Mutational analysis of a minibinder against a chalcone isomerase family protein

The target is a chalcone isomerase family protein from an Omnitrophica bacterium.

Target sequence: MRPVIFVLIGFSIAMGIGDPARGNTYVYEGVAFDTKVRVAGEDLNLKGVALGKYALLFKVGVAALYGPSDPRLTSLQPPDRPLRLEIEYLMDISRERFIEAAMKTLRNQHSESTLRRYSNEIGRMHSFYRDVEKGDRYALTYHPTIGTTLELNGKFLGVVPSPEFARLYFGIWLGENPVSDSLREGLLGLK

Starting binder sequence: MTREEYERVMAGFERAFRELEEEAERELTAASPAERPRKEKEFLERLDRLQGRRRAVKRRWARNN

The two are predicted to dock like this:
Amino acid sequence: MRPVIFVLIGFSIAMGIGDPARGNTYVYEGVAFDTKVRVAGEDLNLKGVALGKYALLFKVGVAALYGPSDPRLTSLQPPDRPLRLEIEYLMDISRERFIEAAMKTLRNQHSESTLRRYSNEIGRMHSFYRDVEKGDRYALTYHPTIGTTLELNGKFLGVVPSPEFARLYFGIWLGENPVSDSLREGLLGLK
Amino acid sequence: MTREEYERVMAGFERAFRELEEEAERELTAASPAERPRKEKEFLERLDRLQGRRRAVKRRWARNN
């Protein structure tokens, strides 16, 4: 049957396999990311990508950071500029696992009194998390007039308005003592 | 199953994932180069089975609730 299938594709429907006309994508670790995204009327550029691994073996997810054209994002972003982090997961992850990892990182980064000050915002953000399956994509987007939005596969899950919260929460990936040093380096283009 | 039973089952999966990950890190750190590919394959297969079982339970719960 192989020759018949190839002939039909070649003669009758060869165009059905062609690439889209708008191929502005970057593929990393088998995951496609747009090279630019638009957030509330502002264009953000892809700044870096990274693979997250656990236990020397398990590929957890592939992350992409989008930001302004500024030459460098170091550990924290200014609260007056937009930032977007996308993570496509390569395995099923429970919401409890996301919350546990976030809280472990935040406790390593901040005093107990600081975390108490933000406990309502942290709790609100964590109430948005859902279980994900392999191939699901979270997007965490900060914009100064909107706040920090969480989306799952493009579906809005919620927003936390505080810019101070955004600095704290993006610090999980981009700050000092992040959830993963290698992830941070890749996202910030520091490798 | 009840909501309480579902939550207990799902918590059991979370414990099993943590145990698998800890075991994999320990064993792969200690593995010789000759042993590593076999151990990696075994851990990837165990992870896949565990995730498949969890997904099946979750989908059955969603269908009935």
């Amino acid at each position: 049957m192989r020759p018949v299938i190839f002939v039909l594709i070649g003669f009758s429907i060869a165009m059905g396999i062609g690439d889209p006309a708008r191929g502005n994508t970057y593929v990393y670790e088998g995951v496609a990311f747009d090279t630019k995204v638009r957030v509330a009327g502002e264009d953000l550029n892809l700044k870096g990508v990274a693979l997250g691994k656990y236990a020397l073996l398990f590929k957890v997810g592939v992350a992409a950071l989008y930001g302004p054209s500024d030459p460098r994002l170091t550990s924290l972003q200014p609260p007056d500029r937009p930032l977007r982090l996308e993570i496509e997961y390569l395995m099923d992850i429970s919401r409890e696992r996301f919350i546990e990892a976030a809280m472990k990182t935040l406790r390593n980064q901040h005093s107990e009194s600081t975390l108490r000050r933000y406990s309502n915002e942290i709790g609100r953000m964590h109430s948005f998390y859902r279980d994900v399956e392999k191939g699901d994509r979270y997007a965490l987007t900060y914009h100064p007039t909107i706040g920090t939005t969480l989306e799952l596969n493009g579906k809005f899950l919620g927003v936390v308005p505080s810019p101070e919260f955004a600095r704290l929460y993006f610090g999980i990936w981009l700050g000092e003592n992040p959830v993963s040093d290698s992830l941070r380096e890749g996202l910030l283009g520091l490798k | 199953m009840t909501r309480e039973e579902y939550e207990r089952v799902m918590a059991g999966f979370e414990r099993a994932f943590r145990e698998l990950e800890e075991e994999a890190e320990r064993e792969l750190t200690a593995a010789s180069p000759a042993e590593r590919p076999r151990k990696e394959k075994e851990f990837l297969e165990r992870l896949d089975r565990l995730q498949g079982r969890r997904r099946a339970v979750k989908r059955r719960w969603a269908r009935n609730n």

All structures and binding changes described here are computed predictions, not laboratory measurements.

In step 1, the R59H change in helix 2 of the binder increases its predicted affinity for the target. Arg59 forms a salt bridge with target Glu133, and His59 replaces it with a hydrogen bond to the same residue. A full positive charge therefore seems unnecessary here, although the contacts do not show why histidine does better. The variant becomes the reference, the best design so far and the basis for further mutations.

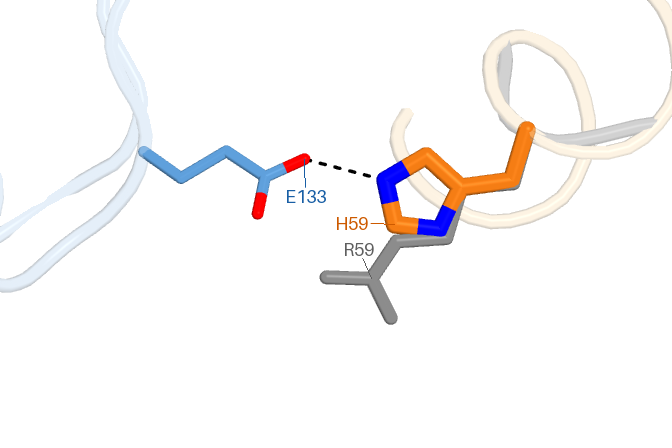
R59H beside target Glu133, with the old binder laid onto the new pose, the old side chain in gray, the new one in orange and the target residue in blue. In every panel, a dashed line is a polar contact in that particular model; the text counts only contacts that most of the models share.

Step 2 tests L44M/L47H, and the predicted verdict is a gain. Both sites lie in helix 2. Leu44 rests against target Leu57 and Phe58, whereas Met44 keeps only Leu57. His47 retains the contact of Leu47 with Phe58 and also reaches target Met91, while binder Phe43 loses its packing against Phe58. The wider reach of position 47 may help, but neither mutation is isolated. Both are carried forward.

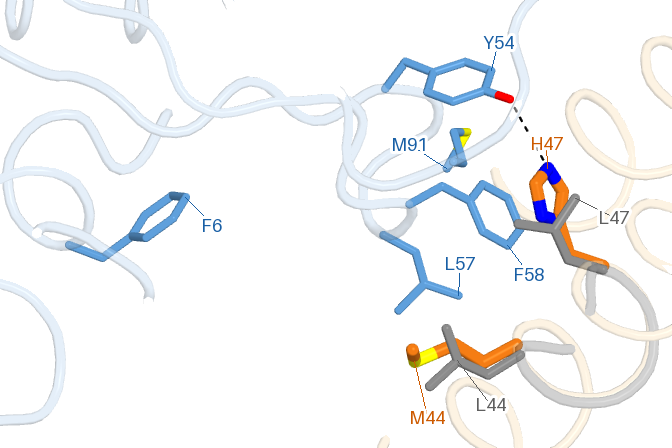
L44M/L47H among target Tyr54, Leu57, Phe58 and Met91.

In step 3, the E40D/F43M mutations leave predicted affinity about the same. In helix 2, Asp40 lies against target Leu57 as Glu40 does, and Met43 packs against target Phe58, which Phe43 only grazes. Binder Glu25 meanwhile loses contact with target Ala55, so the changes may offset each other. The reference is unchanged.

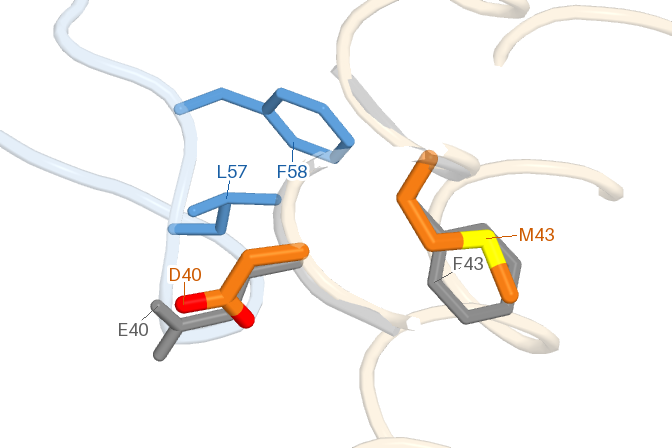
E40D/F43M beside target Leu57 and Phe58.

In step 4, the E21D change in helix 1 decreases the binder's predicted affinity. Glu21 lies against target Tyr54 and Phe58 while forming a salt bridge with target Arg97. Aspartate, one methylene shorter, keeps Tyr54 and the salt bridge but loses Phe58. Because the charge is preserved, side-chain length probably matters here. Glu21 is retained.

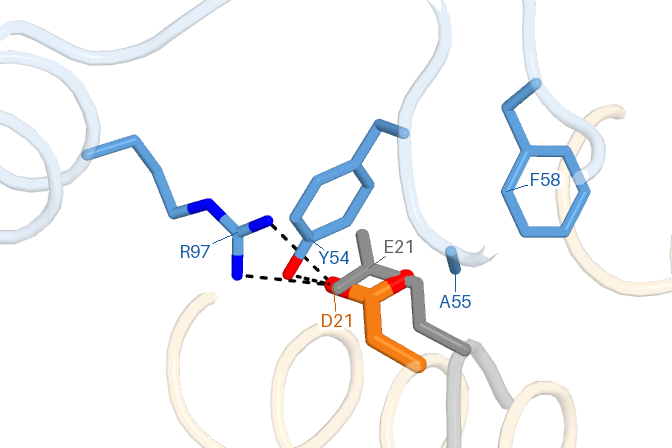
E21D with target Tyr54, Ala55, Phe58 and Arg97.

Step 5 evaluates A24T/M44D, and the computed verdict is a gain. In helix 1, Ala24 contacts only target Phe58, while the larger, branched Thr24 touches Leu57 as well. Asp44 keeps the Leu57 contact of Met44. Elsewhere, binder Glu14 now packs against target Arg97, and binder Leu28 against target Leu56. A closer fit of helix 1 is a plausible cause, though the two mutations cannot be separated. Both enter the reference.

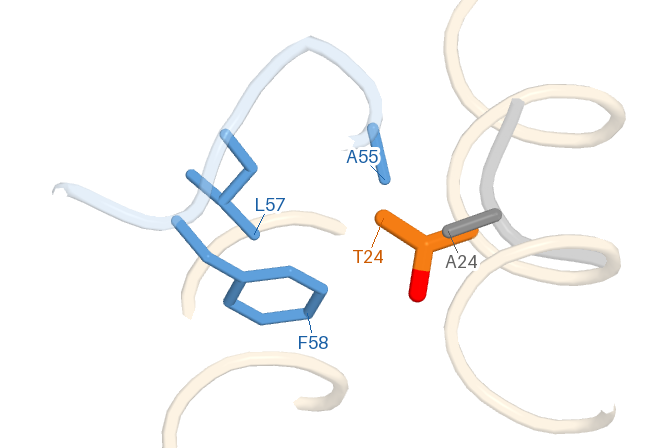
A24T beside target Ala55, Leu57 and Phe58.

In step 6, the F17L/D44A mutations boost predicted affinity. Phe17 in helix 1 only brushes target Arg97, and Leu17 makes no lasting contact with the target. Ala44 trades the packing of Asp44 against target Leu57 for marginal contact with Leu57 and Phe58, and binder Glu14 no longer packs against Arg97. These contacts do not explain the gain, although removing a carboxylate from beside a hydrophobic patch might contribute. Both mutations are kept.

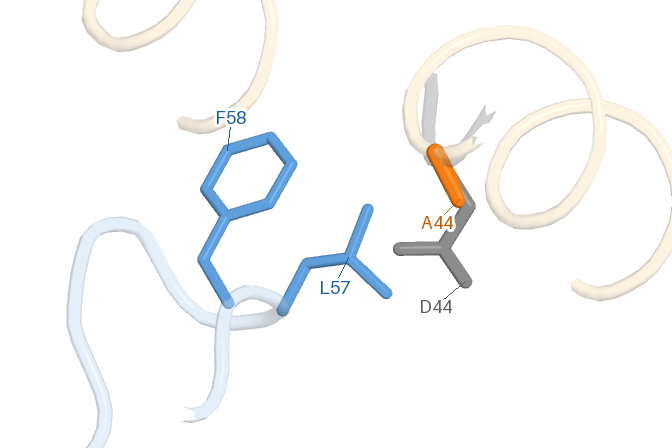
D44A beside target Leu57 and Phe58.

In step 7, the A44Q/H47L change does not appreciably alter the binder's predicted affinity. Gln44, like alanine, only skims target Leu57 and Phe58, and Leu47 covers target Phe58 and Met91 just as histidine does. Binder Glu21 gains a hydrogen bond to target Tyr54 but loses Phe58, while binder Thr24 and Gln51 pick up target Ala55 and Met91, respectively. Position 47 appears to accept either side chain in this setting. Neither mutation is adopted.

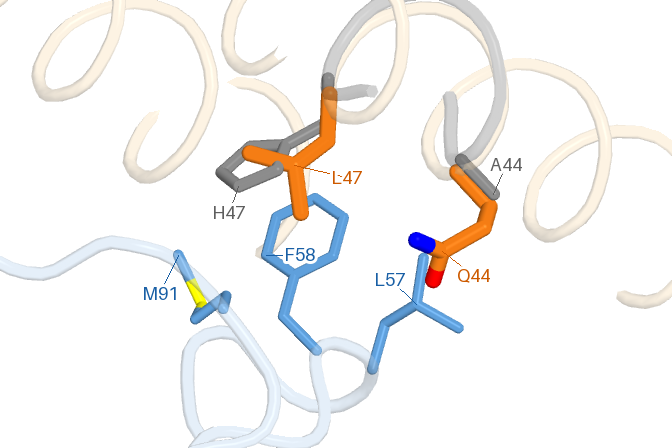
A44Q/H47L with target Leu57, Phe58 and Met91.

Step 8 tests E40T/F43M, and the predicted verdict is a large loss. Thr40 still lies against target Leu57, and Met43, like Phe43, hardly engages target Leu57 and Phe58, so the contacts offer no explanation. Met43 is tolerated alongside Asp40 in step 3, which hints that position 40 prefers an acidic residue, but that comparison involves an earlier reference. The pair is dropped.

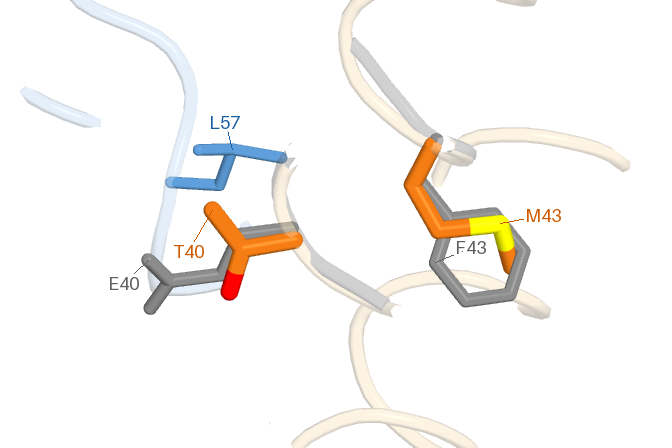
E40T/F43M near target Leu57, with the old binder laid onto the new pose.

In step 9, the R55E/K58R mutations in helix 2 severely compromise predicted affinity. Arg55 forms a salt bridge with target Asp92 and leans on target Glu133, whereas Glu55 puts a negative charge next to Asp92. Lys58 packs and pairs with target Asp131, but Arg58 pairs with Asp92 instead. Binder Gln51 also loses its packing against Asp92. Charge repulsion and the lost Asp131 pairing may both contribute, and the reference stands.

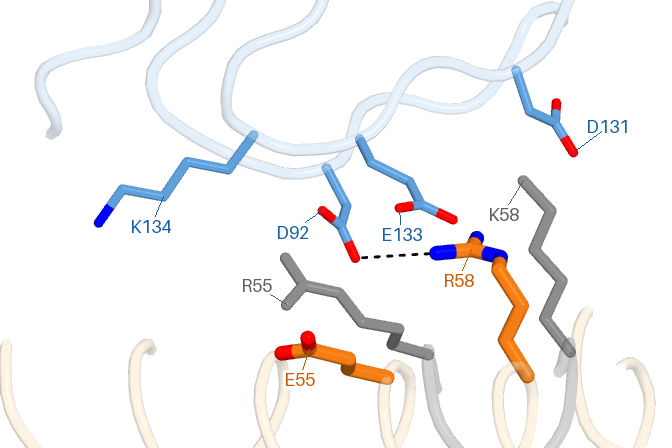
R55E/K58R with target Asp92, Asp131, Glu133 and Lys134.

In step 10, the E21L/Q51H change greatly decreases the binder's predicted affinity. In the reference, Glu21 engages target Tyr54, Phe58 and Arg97, while Gln51 in helix 2 packs against target Asp92 and hydrogen bonds to its backbone. The variant cannot be placed reliably on the target, so its contacts are unknown. Altering a polar anchor on each helix may be responsible. Neither mutation is kept.

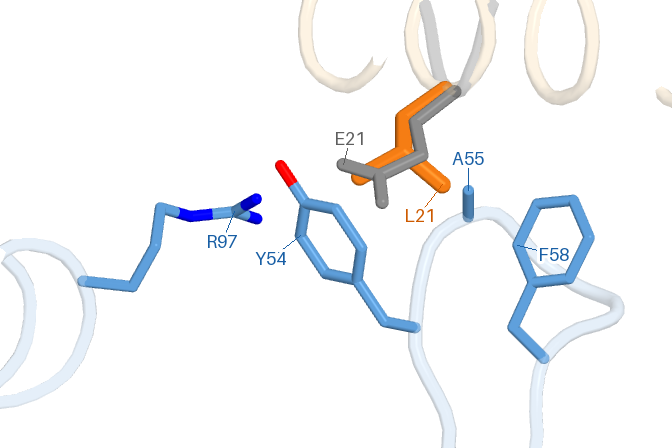
E21L with target Tyr54, Phe58 and Arg97, the variant being laid onto the earlier design's pose.

Step 11 evaluates T24M/Q51R, and the computed verdict is a large loss. Met24 keeps target Phe58 but exchanges Leu57 for Ala55. Arg51 rests against target Met91 and gives up both interactions of Gln51 with Asp92. Binder Glu21 gains a hydrogen bond to target Tyr54 but leaves Phe58, and binder Glu25 loses target Ala55 and Leu56. Either longer side chain could be disturbing the fit, and both are discarded.

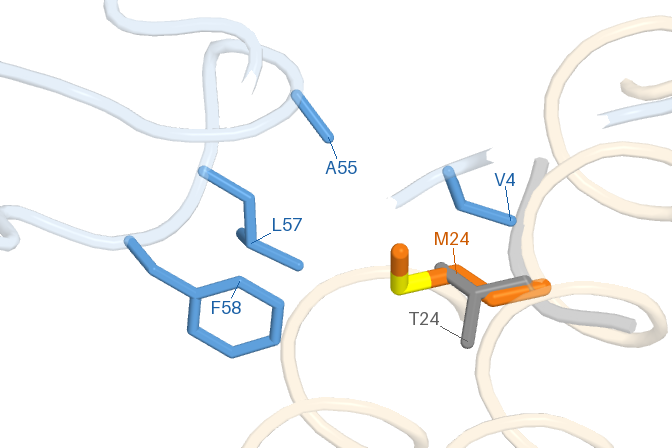
T24M near target Ala55, Leu57 and Phe58, with the old binder laid onto the new pose.

In step 12, the E14M/R54V mutations sharply compromise predicted affinity. Glu14 in helix 1 makes only glancing contact with target Ser94 and Arg97, and Met14 settles against Arg97. Arg54 in helix 2 skirts target Asp92, Ile93, Ser94 and Asp131, while Val54 has no stable partner. Packing is also lost between binder Gln51 and target Asp92, and between binder Lys58 and target Asp131. Arg54 may help hold helix 2 near this acidic region, but its role is not isolated. The reference is retained.

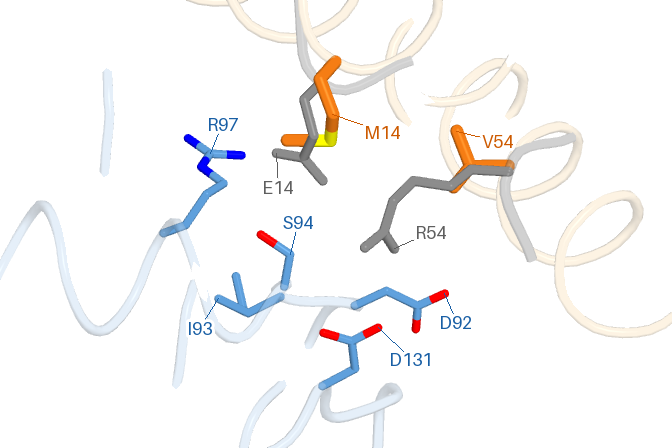
E14M/R54V with target Asp92, Ile93, Ser94, Arg97 and Asp131.

In step 13, the T24A/H59R change, which restores two starting residues, decreases the binder's predicted affinity. Ala24 keeps target Phe58 but loses Leu57, and binder Leu28 loses target Leu56. Arg59 again forms a salt bridge with target Glu133 in place of the histidine hydrogen bond. The result agrees with steps 1 and 5, and Thr24 and His59 stay.

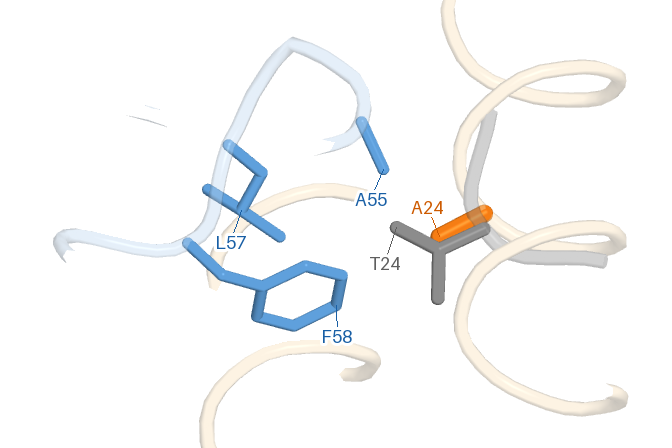
T24A beside target Ala55, Leu57 and Phe58.

Step 14 tests E40D/Q51M, and the predicted verdict is a large loss. Asp40 touches target Phe58 as well as Leu57. Met51 spreads over target Asp92, Ile93 and Ser94 but lacks the amide that bonds to the Asp92 backbone. The binder shifts, bringing its Glu14 near the like-charged target Glu96, and its Phe43 gains Phe58 while Glu21 loses it. Binder Thr24 leaves both Leu57 and Phe58. Since Asp40 is tolerated in step 3, Q51M is the likelier cause. Neither is adopted.

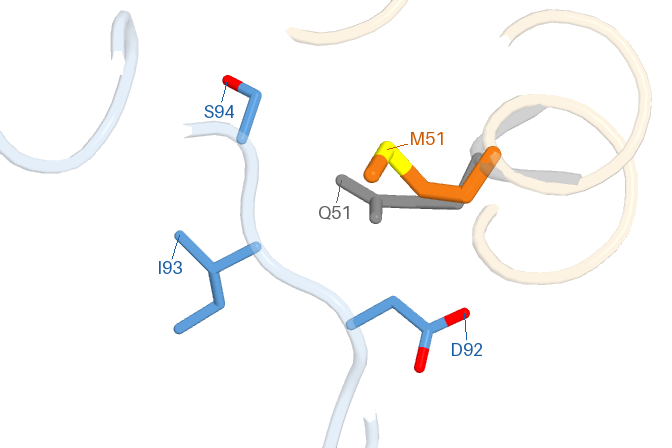
Q51M near target Asp92, Ile93 and Ser94, with the old binder laid onto the new pose.

In step 15, the R55Q mutation strongly compromises predicted affinity. The salt bridge to target Asp92 becomes a hydrogen bond, and the packing against target Glu133 disappears. Binder Gln51 and Lys58 stop packing against target Asp92 and Asp131, respectively. Some changes look favorable: Lys58 pairs with Glu133, binder Glu21 hydrogen bonds to target Tyr54, and binder Arg18 no longer sits close to target Arg97. They do not compensate, which suggests that position 55 needs the charge and reach of arginine. Arg55 is retained.

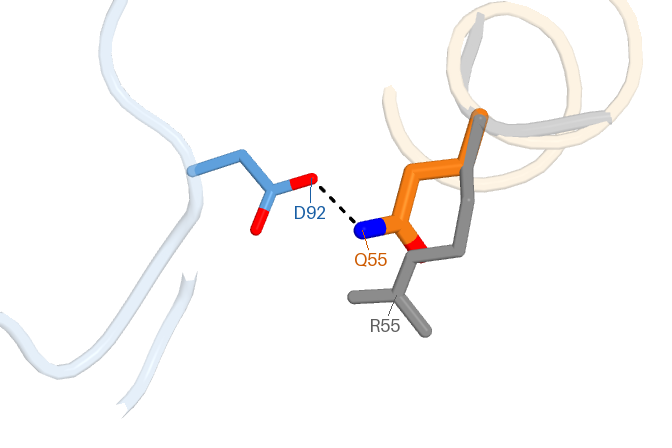
R55Q beside target Asp92, with the old binder laid onto the new pose.

In step 16, the H59N change decreases the binder's predicted affinity. Asn59 loses the hydrogen bond to target Glu133 and finds no other stable contact, and binder Gln51 and Lys58 again lose their packing. Asparagine may be too short, but arginine reaches Glu133 and also trails histidine, so shape probably matters as well. His59 stays.

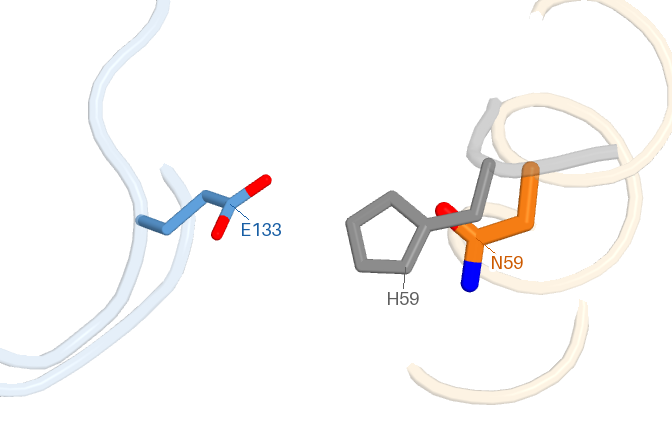
H59N beside target Glu133.

Step 17 evaluates E14I/R55Q, and the computed verdict is a large loss. Ile14 lacks even the faint contacts of Glu14 with target Ser94 and Arg97, and Gln55 again offers target Asp92 a hydrogen bond in place of a salt bridge. Binder Arg54 and Lys58 form new salt bridges with target Asp92 and Glu133, but binder Gln51 loses both Asp92 interactions and Lys58 no longer packs against target Asp131. Given step 15, R55Q could account for the loss by itself. The reference is unchanged.

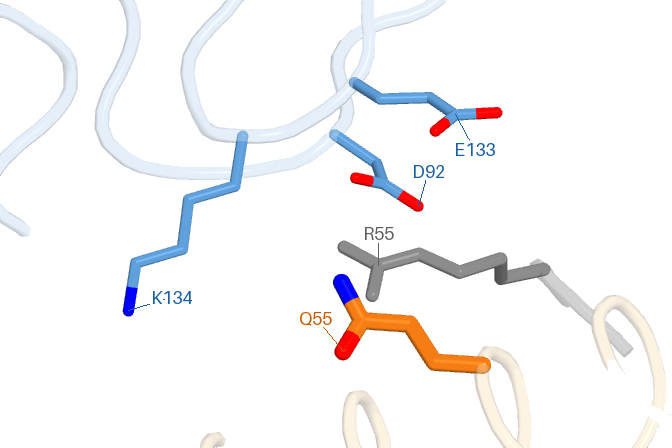
R55Q with target Asp92, Glu133 and Lys134.

The best design is the reference established in step 6. It differs from the start by F17L/A24T/L44A/L47H/R59H and is predicted to bind far better, with a confidently modelled interface.

Final binder sequence: MTREEYERVMAGFERALRELEEETERELTAASPAERPRKEKEFAERHDRLQGRRRAVKHRWARNN

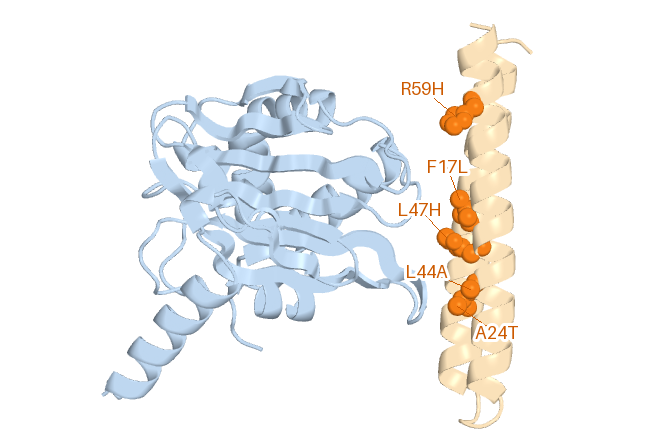
The whole final complex, with the target in pale blue, the binder in pale orange and the side chains that differ from the start as orange spheres.

The predictions favor a binder that meets the acidic target residues Asp92, Asp131 and Glu133 with positive charges and hydrogen bond donors from helix 2. Single mutations support arginine at position 55, paired with Asp92, and histidine at position 59, bonded to Glu133. Binder Gln51, which bonds to the Asp92 backbone, Lys58, which pairs with Asp131, and the nearby Arg54 also appear worth keeping, although that evidence comes only from paired mutations.

At the largely hydrophobic target stretch from Tyr54 to Phe58, the predictions favor side chains of the right size. Binder position 21 is best served by glutamate, long enough to lie against both aromatic rings while pairing with target Arg97. Threonine appears to suit position 24, histidine or leucine fits position 47, and position 44 needs little contact. Binder Glu25, Leu28 and Glu40 complete this packing, and Arg18 adds a salt bridge to target Glu100.

The predictions argue against shortening binder Glu21, removing the positive charge at position 55, or placing arginine or asparagine at position 59. Less directly, they disfavor replacing Gln51, methionine at position 24, threonine at position 40 and hydrophobic substitution of the peripheral Glu14 and Arg54 together.